User: The target is an archaeal ArnR1-like winged helix-turn-helix domain-containing protein.

Target sequence: MSNQVFYLPEEAKSALILLSQMSRGERLKNIVKRLERSHRPWTCGKAEMTPEETIEWLVDRGLATMTKAGWVEITTEGRKLVQKIWIEVHKQKTT

Starting minibinder: SKEEEAIKFGNLYLKILGLKDYKNLLIIFIKAFYEIKNKPKLSLKEIKKYIKKKIKKSKKFDKEEIQDYTDSLAEMLYFYLYKLN

Reply: All structures and binding effects discussed here are computed, not measured.

User: In the first round, does L17I/E64D gain or lose affinity relative to the starting binder?

Reply: It gains predicted affinity and becomes the parent sequence. In binder helix 1, isoleucine 17 still rests against target I17 and keeps its backbone hydrogen bonds to target S14 and H39. In helix 4, the shorter D64 retains the salt bridge to target R37 but loses the one to K33. These contacts don't explain the gain, and neither mutation can be credited alone.

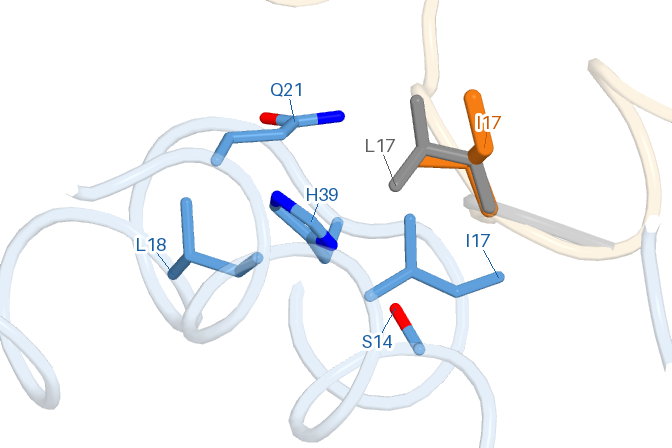
L17I near target S14, I17, L18, Q21 and H39, with the old side chain gray, the new one orange and target residues blue. Only one of the repeated predictions is pictured each time, with dashes for its possible hydrogen bonds; the text counts only contacts that most of the models share.

User: After F79H, does binding go down?

Reply: No, predicted binding goes up, so F79H is kept. Both rings lie against target W86 from helix 4, and binder E5 picks up a contact with target T94. A smaller, more polar ring may suit this spot, though the contacts don't establish why.

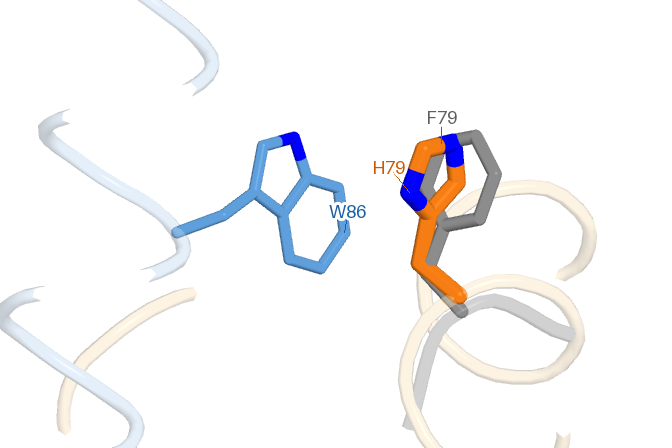
F79H beside target W86.

User: Is F9N an improvement over the parent sequence?

Reply: No, it's a large predicted step backward. From helix 1, F9 nestles among target W86, V89, H90 and K93, whereas asparagine cannot be placed reliably. A small polar amide probably cannot replace the ring's broad nonpolar surface.

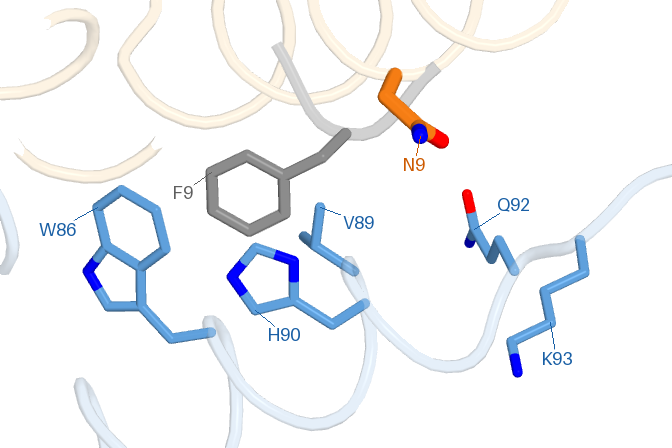
F9N among target W86, V89, H90, Q92 and K93.

User: True or false: K20R/D71Y changes binding very little.

Reply: False; modelled binding deteriorates. In the loop after helix 1, R20 keeps the backbone hydrogen bond to target S38 and the contact with T43, but no longer lies against S38. In helix 4, D71 only grazes target Q21, while tyrosine contacts Q21 and M22 and hydrogen-bonds to their backbones. Despite those additions the pair is dropped, and either mutation could be responsible.

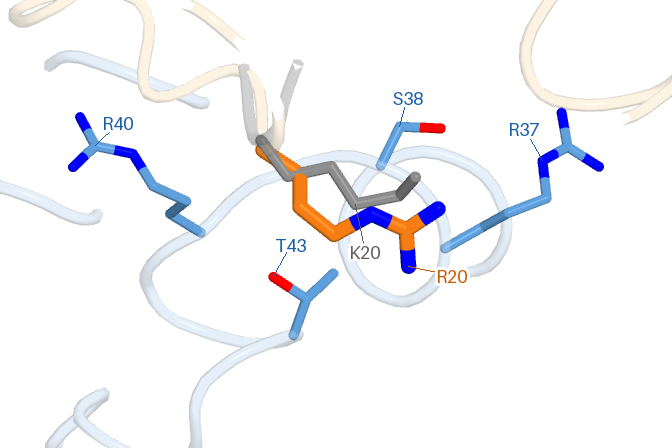
K20R near target R37, S38, R40 and T43.

User: What is the expected affinity change for Y80F?

Reply: An increase is expected, and Y80F joins the parent sequence. Either ring on helix 4 leans on target K93, so the hydroxyl appears dispensable. Elsewhere contacts are only lost, including binder E5's salt bridge to target K93, which leaves the gain unexplained.

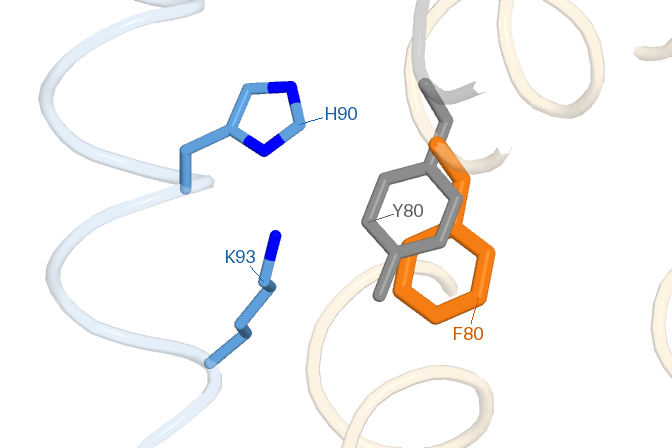
Y80F beside target H90 and K93.

User: Does K20H lose or gain affinity?

Reply: It loses predicted affinity, so K20 stays. Histidine preserves the loop's backbone hydrogen bond to target S38 and its contacts with S38 and T43, while binder E65 now meets target R37. Nothing there accounts for the loss.

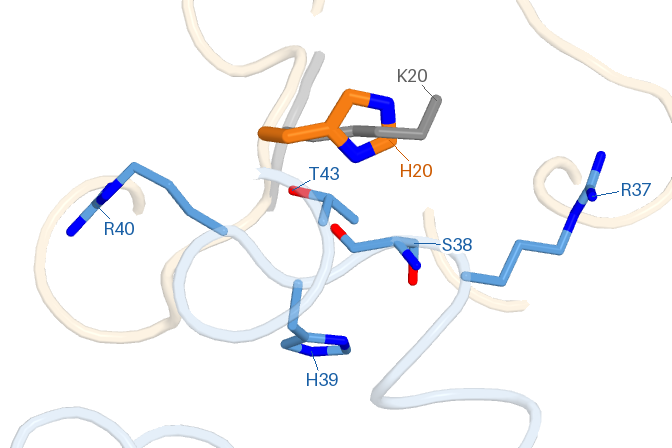
K20H near target R37, S38, H39, R40 and T43.

User: Does binding drop after L12K?

Reply: Yes, computed binding drops sharply. L12 in helix 1 touches target V89 and Q92, while lysine keeps only Q92. Binder D71 gains a salt bridge to target R34, but binder E5 and F80 lose touch with target T94 and K93, respectively. A charged side chain probably suits the surface around V89 less well than leucine does.

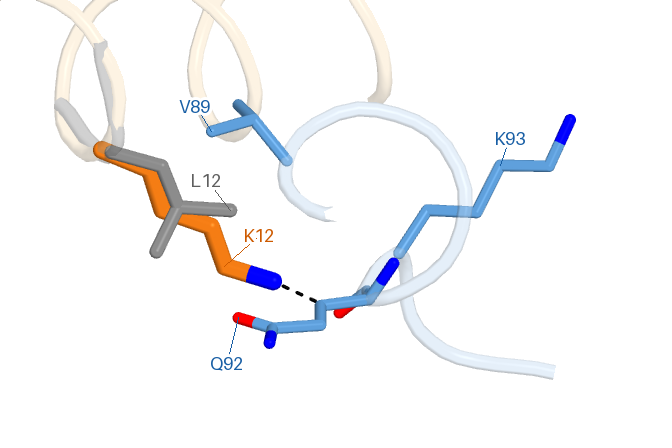
L12K beside target V89, Q92 and K93.

User: True or false: K83R makes little difference to binding.

Reply: False; predicted binding deteriorates greatly. K83, in the binder's C-terminal loop, just brushes target H90, and arginine makes no lasting contact. The charge is unchanged and binder K8 gains a hydrogen bond to the target Q92 backbone, so the size of the loss is unexplained.

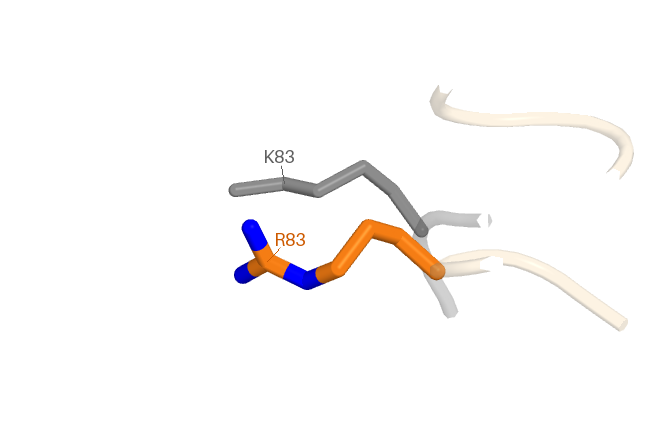
K83R, with no target residue close enough to be drawn.

User: What affinity change is expected for K8G?

Reply: A large predicted decrease. K8 in helix 1 lies along target K93, which glycine hardly reaches. Binder Y13 gains a hydrogen bond to target W86, but several contacts disappear, including binder D68's salt bridge to target R37. Removing the long side chain probably costs packing, and glycine may also loosen the helix.

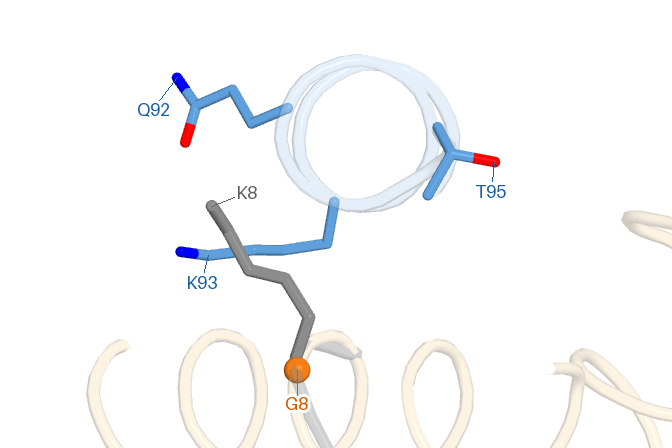
K8G near target Q92, K93 and T95.

User: Is F9Y/H79F better than the parent sequence?

Reply: No, it's predicted to bind far worse. Y9 holds on to target V89 and K93 but loses W86 and H90. F79 still meets target W86, without the backbone hydrogen bond that H79 makes to target H90. The added hydroxyl may fit poorly at position 9, but H79F also undoes an earlier gain, so their effects can't be separated.

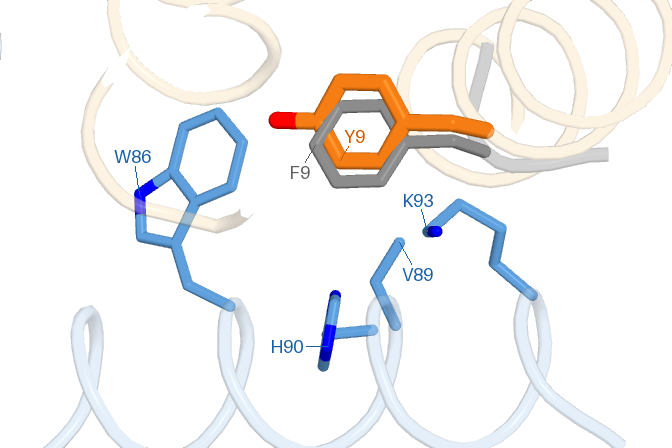
F9Y among target W86, V89, H90 and K93.

User: Does Y13M lose or gain affinity in this round?

Reply: It gains predicted affinity and is carried forward. In the parent sequence, Y13 in helix 1 contacts target W86, while methionine reaches both W86 and V89. Its flexible, nonpolar chain plausibly follows this hydrophobic patch better than a rigid ring.

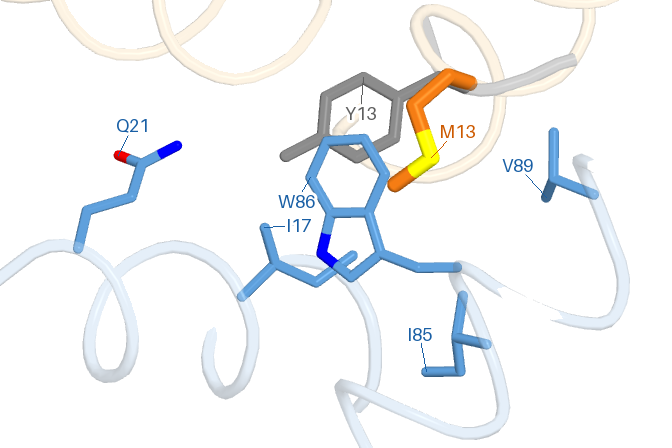
Y13M near target I17, Q21, I85, W86 and V89.

User: After K8N, does binding weaken?

Reply: Yes, modelled binding weakens greatly. Asparagine still touches target K93 but lacks lysine's hydrogen bond to the target T95 backbone. As with glycine, binder E5 loses target T94 and binder D68 loses its salt bridge to target R37. Together, the two rounds suggest that lysine's reach, charge or helix preference matters here.

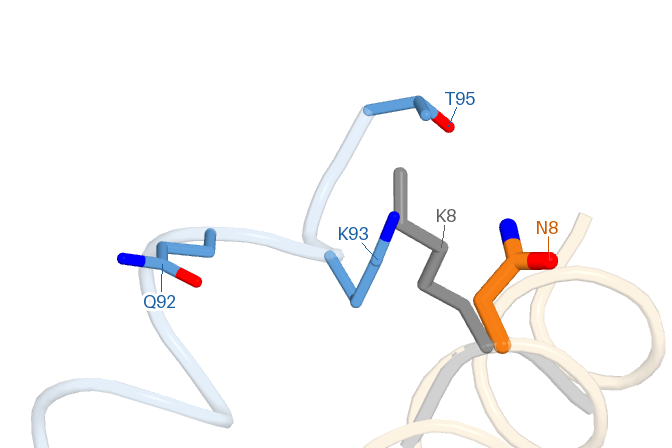
K8N near target Q92, K93 and T95.

User: Is H79M an improvement?

Reply: No, predicted binding is on par, and H79 stays. Methionine sits against target W86 just as histidine does. Neither a ring nor polarity therefore seems essential, and both residues may benefit from being less bulky than phenylalanine.

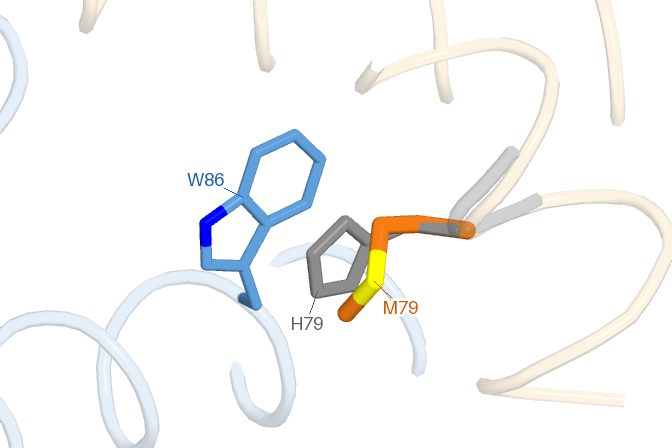
H79M beside target W86.

User: True or false: L12E changes binding very little.

Reply: False; computed binding deteriorates. Leucine's contacts with target V89 and Q92 shrink to a glancing touch on V89, and binder E5 and K8 lose their links to target T94 and T95. Negative charge, like positive, seems a poor substitute for nonpolar surface here.

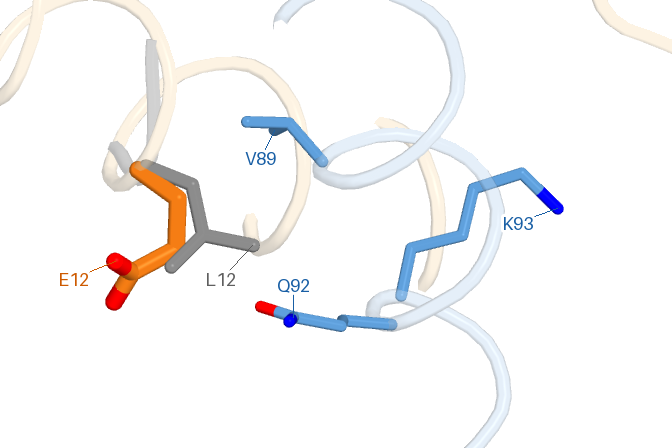
L12E beside target V89, Q92 and K93.

User: What is the expected affinity change for M76I?

Reply: A predicted increase, so M76I enters the parent sequence. Both side chains reach target W86 from helix 4. The stiffer, branched isoleucine may fit the tryptophan more snugly, but the contacts show no difference.

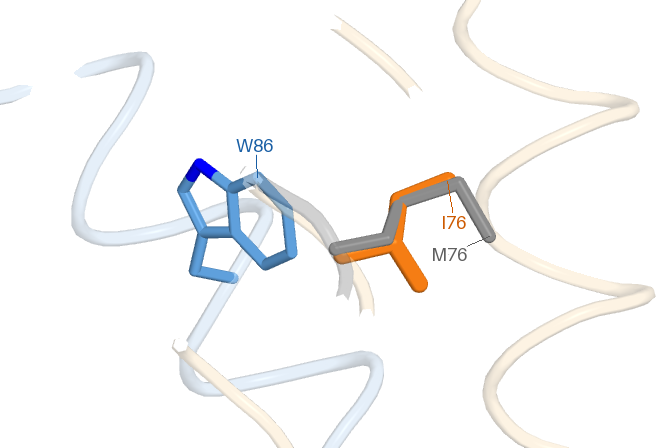
M76I beside target W86.

User: Does G10A gain or lose affinity?

Reply: Neither, by prediction, and G10 stays. This helix 1 position has no persistent target contact with either residue. Changes elsewhere may cancel out: binder E5 gains a salt bridge to target K93, for example, while binder D68 loses a backbone hydrogen bond to target R34.

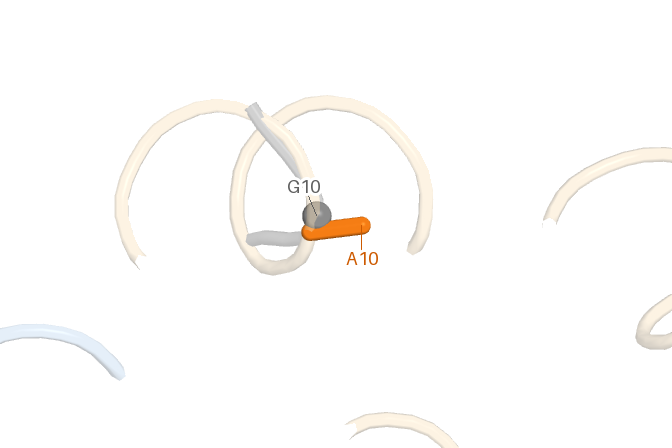
G10A, with no target residue close enough to be drawn.

User: If L12K is made in the current parent sequence, does binding go down?

Reply: Yes, predicted binding goes down, though by less than in the earlier round. Lysine now keeps the contact with target V89 and hydrogen-bonds to Q92 instead of resting against it, while binder E5 again loses target T94. The new bond apparently doesn't make up for leucine's nonpolar fit, so L12 stays.

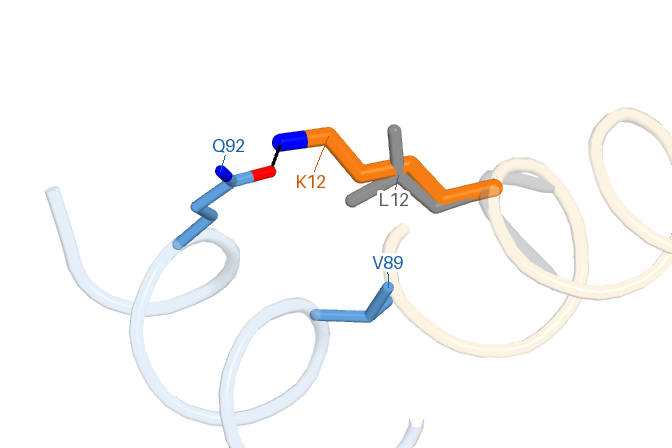
L12K beside target V89 and Q92.

User: Which design is best overall?

Reply: The one carrying Y13M/L17I/E64D/M76I/F79H/Y80F. It is predicted to bind far better than the starting binder, and its interface is modelled with confidence.

Final sequence: SKEEEAIKFGNLMLKIIGLKDYKNLLIIFIKAFYEIKNKPKLSLKEIKKYIKKKIKKSKKFDKDEIQDYTDSLAEILYHFLYKLN

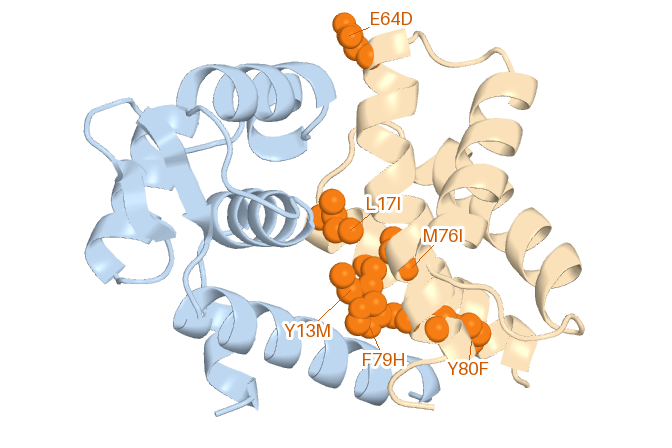
The final complex, with the target pale blue, the binder pale orange and side chains that differ from the start as orange spheres.

User: What does this target want from a binder?

Reply: The predictions favor mostly nonpolar coverage of the target helix bearing W86, V89, H90 and K93. On binder helix 1, that means phenylalanine at 9, leucine at 12 and methionine at 13, with lysine at 8 reaching target Q92, K93 and T95. On helix 4, they favor isoleucine at 76 and histidine or methionine at 79 against target W86, and phenylalanine at 80 against target K93.

The other side of the modelled interface is more polar. Acidic binder D64 and D68 pair with target R37, and D68 also with R34. The backbone of binder I17, G18 and K20 hydrogen-bonds to the target stretch from S38 to R40.

The predictions disfavor short side chains at binder position 8, asparagine at 9, either charge at 12, histidine at 20 and arginine at 83. F9Y, K20R and D71Y are suspect, but appear only in paired mutations. Extra contacts alone are a poor guide, since most of the predicted gains come from reshaping side chains that already touch the target.